Biochemist: How does the starting nanobody sit on its target, glycerol-3-phosphate O-acyltransferase 2 from Scleractinia?

Target: MAILDSYQRKAKITTSMLNYLEGVTCNEVTGALYAFPRVHLPQKAIEEAKLNNCTPDEFYCWQMLEATGITPVPGTMFGQKQGTHHFRLTILHSEEKVAAMYDIISRFHKEFMLKYKDEEETEQ

Starting nanobody: QVQLVESGGGLVQAGDSLRLSCAASGRSSNNPGMGWFRQALGKEREFVAVITYSEKVTYYTDSVKGRFTISRDNAKNTVYLQMNSLKPEDTAVYYCARMIFLGIDGGIPLLRIFYWGQGTQVTVSS

Modelled complex:
Amino acid sequence: MAILDSYQRKAKITTSMLNYLEGVTCNEVTGALYAFPRVHLPQKAIEEAKLNNCTPDEFYCWQMLEATGITPVPGTMFGQKQGTHHFRLTILHSEEKVAAMYDIISRFHKEFMLKYKDEEETEQ
Amino acid sequence: QVQLVESGGGLVQAGDSLRLSCAASGRSSNNPGMGWFRQALGKEREFVAVITYSEKVTYYTDSVKGRFTISRDNAKNTVYLQMNSLKPEDTAVYYCARMIFLGIDGGIPLLRIFYWGQGTQVTVSS
């Protein structure tokens, strides 16, 4: 069915792009409309989340929404393994817009990771 | 600690407009989403509208789309709800809320609410 084949192509592109991001891993998506990447958040971001009374997943999703208008769903809503962090992305309907969305997410993620990268000269 | 104070409620006739304001005071160390909820007599409190700090995203419950507009003035720490073409079913206590707006899942806004205002009554007569 052409609709299922289109979703599979978009899922593979999305999975490949997400796995390219620093600290992000994403399992192959099978027949779903969503990707569920794992993100390895810097400790400084985890601490900032606590100061804002939210989970690290919520903090990441909140910052993405504020910066880009993209609305991920924090992984804490899906019963994830303790100590891991995830977010859910809807796989876009339009293949033509997949690359544009990746550019937006990639830019956000790079800036987020840089902003919260530990000033590690003090790491002990 | 944030205090939220709503104003601008009142009694109006169907078809009229009202503008609600919500001023935030106290320590504000982050850039929260702000929103409006309402509670009609005998009903559960329901979501009305939300706006991000960046103002890039607004989202409305279906029954108010096209009639209500949420906006904010970050310099004044104030959020507004412009309510046009009011109907008797809009009668409720309107609550301002400060929250993290996490996204939208299946048409349902995902909100983590930290603070509520005291509410302001809006009554729309036929």

Structural biologist: Every structure and binding effect we discuss is computed, not measured. Numbering runs sequentially along each chain, without an antibody scheme. In CDR2, Tyr53 and Ser54 hydrogen-bond to target Glu66. In CDR3, Ile100 and Phe101 rest against the target's helical Trp62 and Leu65, while Asp105 and Arg112 form salt bridges with target Arg88 and Glu58, respectively.

Biochemist: What happens with V57P, I100R, F101R and F114Q in the nanobody?

Structural biologist: This mutant is predicted to bind far worse than the start. It has no reliable pose, so its contacts are unknown. Charged arginines plausibly suit target Trp62 and Leu65 poorly, but the substitutions also replace Val57, against target Leu65 and Gly69, and Phe114, against target Asn53.

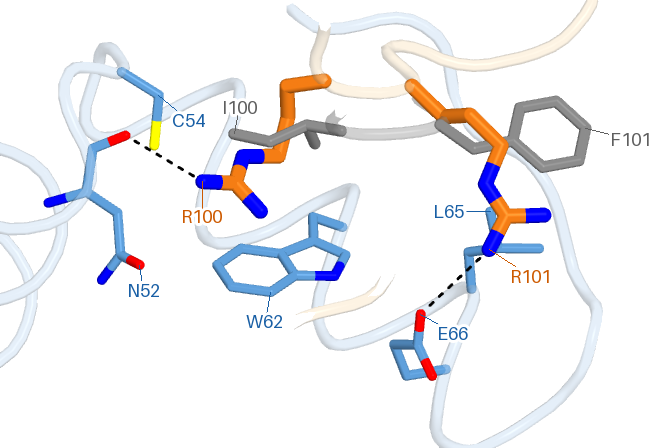
I100R and F101R near target Trp62 and Leu65, with old side chains gray, new ones orange and target residues blue. Throughout, dashed lines are the polar contacts of just the one model drawn; the text counts only contacts that most of the models share.

Biochemist: And T52I, V57I, G103D and D105Y?

Structural biologist: They are predicted to be strongly deleterious, leaving the placement uncertain. Thr52, Val57 and Gly103 all lie by target Leu65, where larger side chains may not fit, and tyrosine cannot keep the salt bridge to target Arg88.

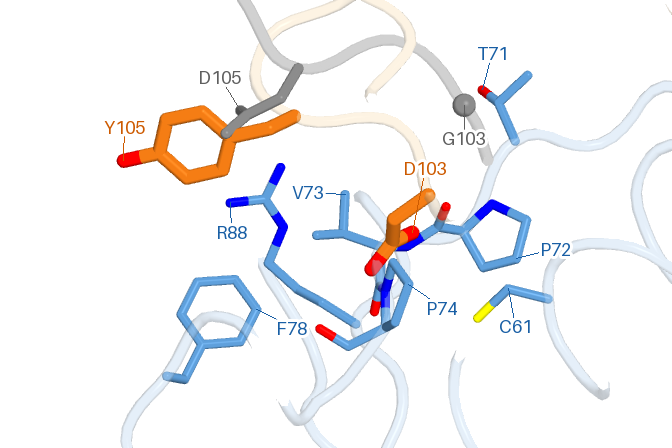
G103D and D105Y laid onto the earlier pose, near target Thr71, Pro72 and Arg88.

Biochemist: What about V57A, I100V, F101Y and D105P?

Structural biologist: The modelled interface deteriorates. Ala57 only grazes target Leu65, and Val100 loses target Cys54, suggesting that the shorter side chains pack less well. Tyr101 stays on target Leu65, while Pro105 exchanges the salt bridge for target Val73 and Met77.

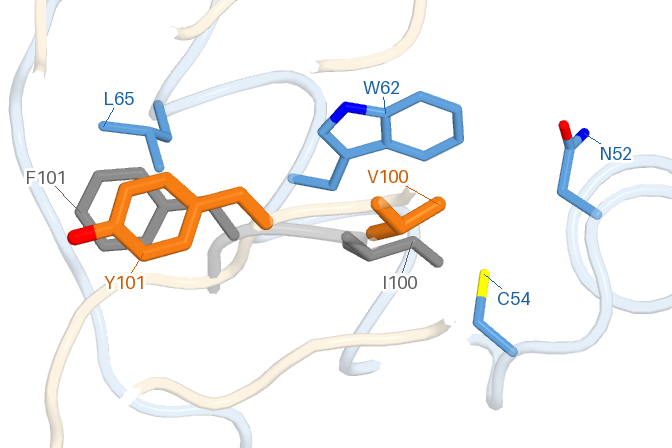
I100V and F101Y near target Cys54, Trp62 and Leu65.

Biochemist: How does P32Y with F101Y fare?

Structural biologist: It is predicted to bind better and becomes the best design so far. Pro32 scarcely reaches target Trp62, whereas Tyr32 lies against it and hydrogen-bonds to target Asn52. Tyr101 keeps target Leu65, and Leu102 gains target Cys61 and Trp62. The added contacts may explain the gain, though neither substitution is isolated.

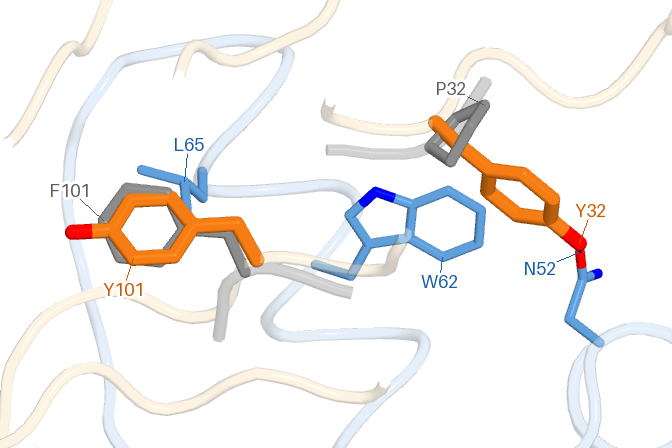
P32Y and F101Y near target Asn52, Trp62 and Leu65.

Biochemist: On that background, what do D105Y and R112Y do?

Structural biologist: Predicted binding is far worse, with no dependable pose. Both charges that pair with target Arg88 and Glu58 are removed, which is a likely cause.

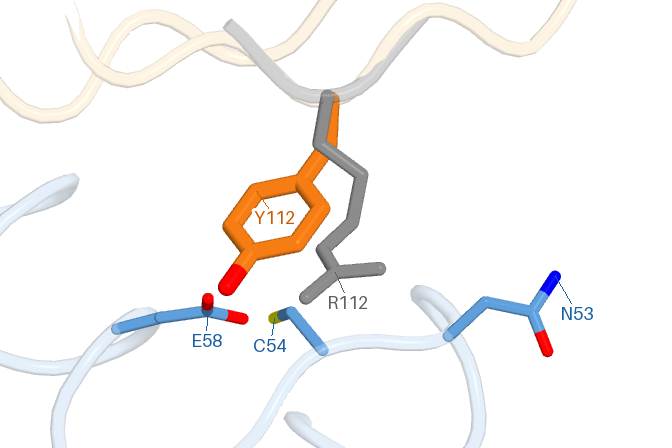
R112Y laid onto the earlier pose, near target Asn53, Cys54 and Glu58.

Biochemist: And Y32M with S54N?

Structural biologist: The pair is predicted to be deleterious. Met32 still covers target Trp62 but loses the hydrogen bond to target Asn52. Asn54 keeps the backbone-mediated bonds with target Glu66 but lacks serine's bond between side chains. Either polar loss could matter.

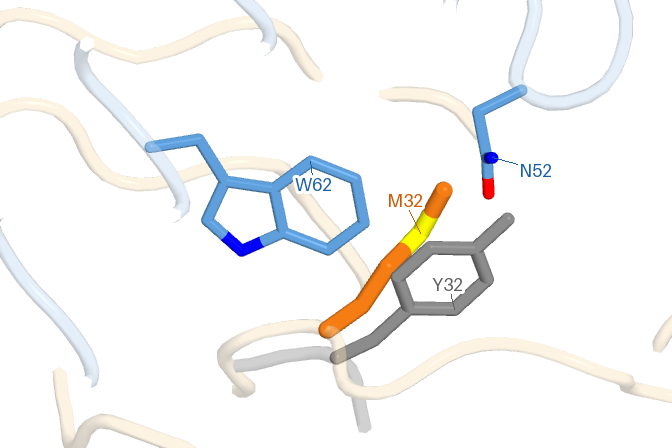
Y32M near target Asn52 and Trp62.

Biochemist: What comes of I100W and F114Y?

Structural biologist: This mutant is predicted to bind worse. Trp100 keeps target Trp62 and trades target Cys54 for Glu58. Tyr114 replaces packing against target Asn52 and Asn53 with a hydrogen bond to the former's backbone. These exchanges do not clearly explain the decline.

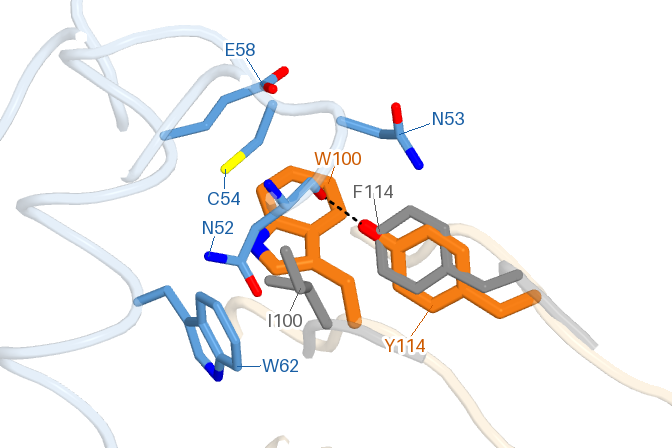
I100W and F114Y near target Asn52, Glu58 and Trp62.

Biochemist: How about N31S and D105I?

Structural biologist: Together they are predicted to be neutral, and neither is kept. Position 31 remains peripheral. Ile105 gives up the salt bridge to target Arg88 and meets target Val73 and Met77, so hydrophobic packing may compensate for the lost charge pair.

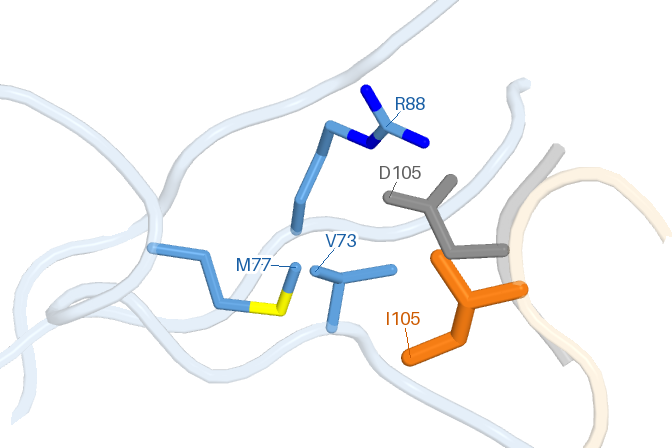
D105I near target Val73, Met77 and Arg88.

Biochemist: And S54N with R112N?

Structural biologist: The modelled interface deteriorates sharply. Asn54 again drops a hydrogen bond to target Glu66. Short, uncharged Asn112 loses the salt bridge to target Glu58 and hardly reaches target Cys54. The fall exceeds that of the other S54N mutant, suggesting that this bridge matters.

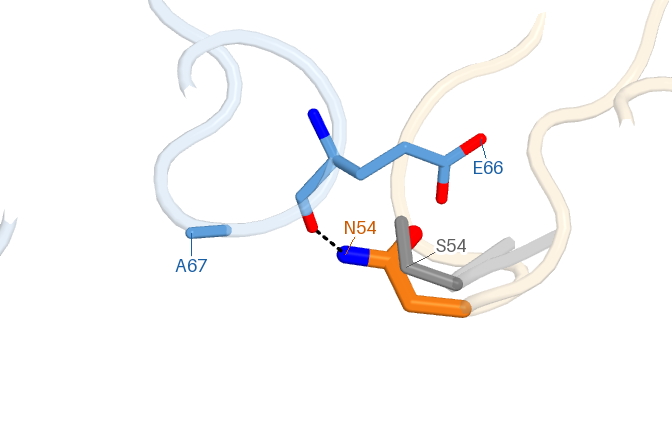
S54N near target Glu66 and Ala67.

Biochemist: What do I100Y and D105H give?

Structural biologist: Far worse predicted binding. Tyr100 contacts target Cys54 and Trp62 as isoleucine does, and His105 swaps the salt bridge for contact with target Met77. Since D105I loses that bridge in a neutral mutant, the contacts leave so large a drop unexplained.

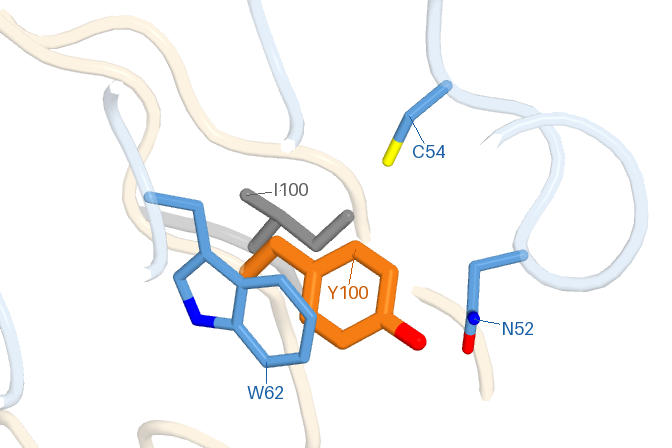
I100Y near target Asn52, Cys54 and Trp62.

Biochemist: What about N31E and T52S?

Structural biologist: The modelled interface is about as good as before, so the best design so far stands. Glu31 stays marginal, and Ser52, lacking threonine's methyl, eases off target Leu65 and Glu66. Neighbors may compensate: Ser54 settles against target Glu66, and Lys56 gains target Thr68 and Gly69 while losing its hydrogen bond to target Ala67.

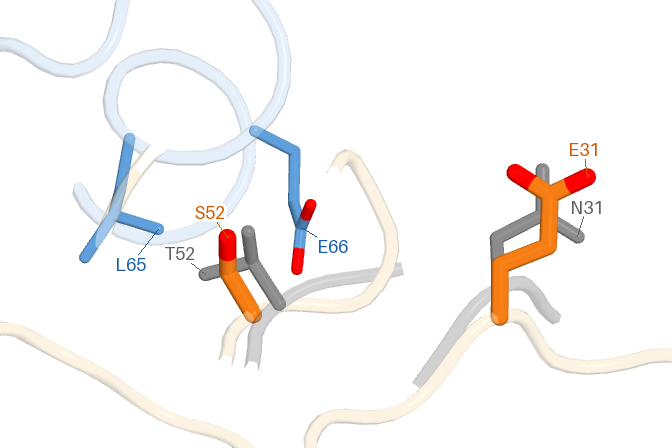
T52S and N31E near target Leu65 and Glu66.

Biochemist: And T52S with L102I?

Structural biologist: This pair is predicted to be beneficial, and both substitutions carry forward. CDR2 rearranges its contacts in the same way. Ile102 keeps target Glu58 but leaves target Cys61 and Trp62 for Pro74. Because T52S also appears in a neutral mutant, isoleucine's different branching may be what helps, though it is never tested alone.

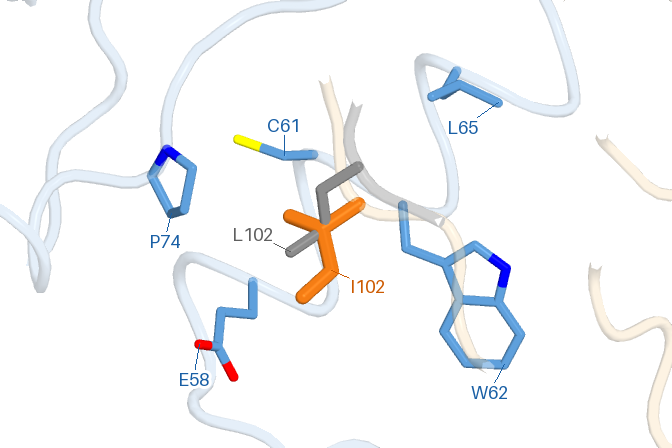
L102I near target Glu58, Cys61, Trp62 and Pro74.

Biochemist: From there, what happens with N31R, Y101L, D105F and R112K?

Structural biologist: The modelled interface improves, making this the best design so far. Phe105 gives up aspartate's salt bridge but spreads across target Val73, Met77, Phe78 and Arg88, a largely hydrophobic patch that should suit its ring. Lys112 preserves the salt bridge to target Glu58, Leu101 stays on target Leu65, and Arg31 makes little contact. The credit belongs to the combination.

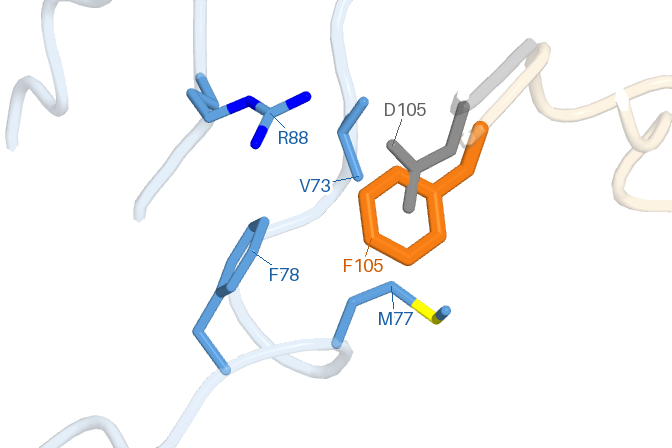
D105F near target Val73, Met77, Phe78 and Arg88.

Biochemist: How do I102P and G103R fare?

Structural biologist: They are predicted to be strongly deleterious. Pro102 leaves target Glu58 and Pro74 for Leu65, and Arg103 reaches target Thr71 where glycine makes little contact. Phe105 also loses target Phe78, and Leu110 loses target Pro74. Adding proline while removing glycine may distort the loop.

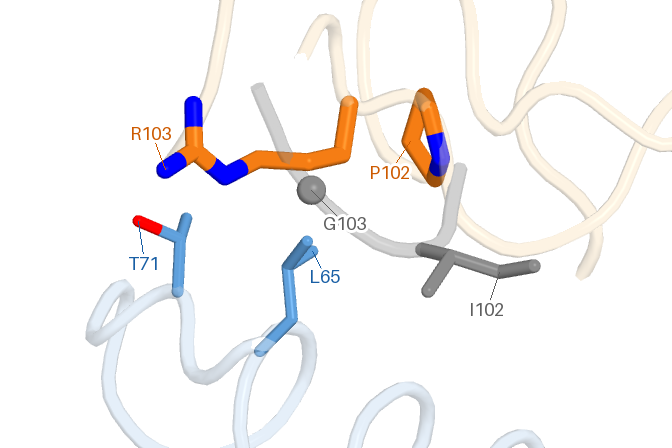
I102P and G103R near target Leu65 and Thr71, with the old binder laid onto the new pose.

Biochemist: And S52L with G103R?

Structural biologist: This mutant is predicted to bind far worse and cannot be placed reliably. Ser52 only brushes target Leu65 and Glu66, and Gly103 target Leu65 and Pro72. Light contact need not mean spare room, and both positions may have to stay small.

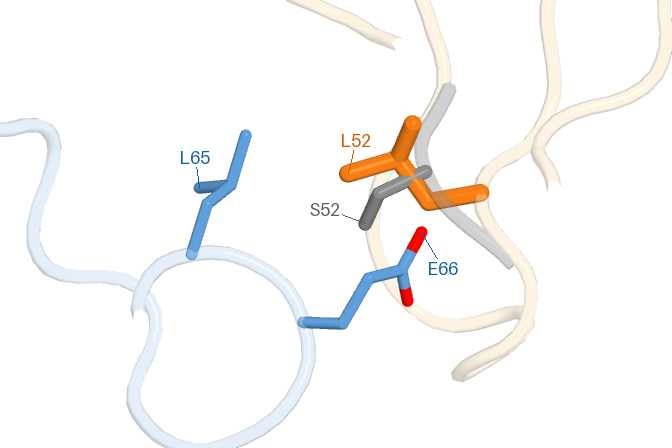
S52L near target Leu65 and Glu66.

Biochemist: Which design is best overall?

Structural biologist: The one carrying N31R, P32Y, T52S, F101L, L102I, D105F and R112K. It is predicted to bind far better than the start, with a confidently modelled interface.

Final nanobody: QVQLVESGGGLVQAGDSLRLSCAASGRSSNRYGMGWFRQALGKEREFVAVISYSEKVTYYTDSVKGRFTISRDNAKNTVYLQMNSLKPEDTAVYYCARMILIGIFGGIPLLKIFYWGQGTQVTVSS

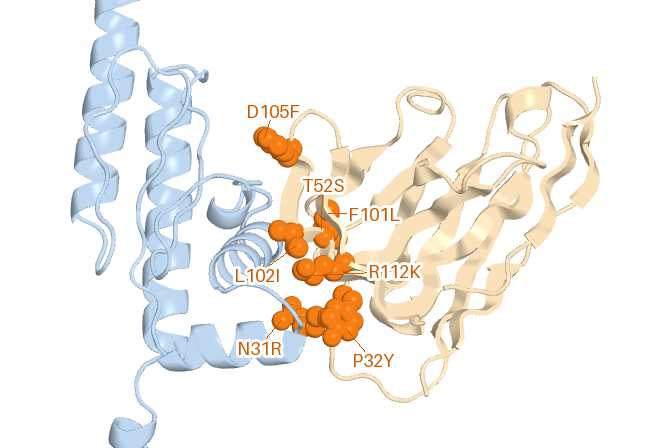
The final complex, with the target pale blue, the binder pale orange and side chains that differ from the start as orange spheres.

Biochemist: So what does this target want from a binder?

Structural biologist: The predictions favor hydrophobic coverage between polar anchors. Tyr32 and Ile100 cover target Trp62, Val57 and Leu101 cover target Leu65, and Ile102, Phe105 and Leu110 extend onto the target's Val73, Pro74, Met77 and Phe78 patch. The anchors are Ser54 and the Tyr53 backbone, hydrogen-bonded to target Glu66, and a long positive side chain at 112 facing target Glu58. The salt bridge to target Arg88 appears replaceable, and binder position 31 seems tolerant.

The predictions disfavor enlarging binder positions 52 or 103, replacing Ser54 or Ile100, putting proline in the contact loops, and removing the charge at 112. Each warning is an inference, because every mutant combines substitutions.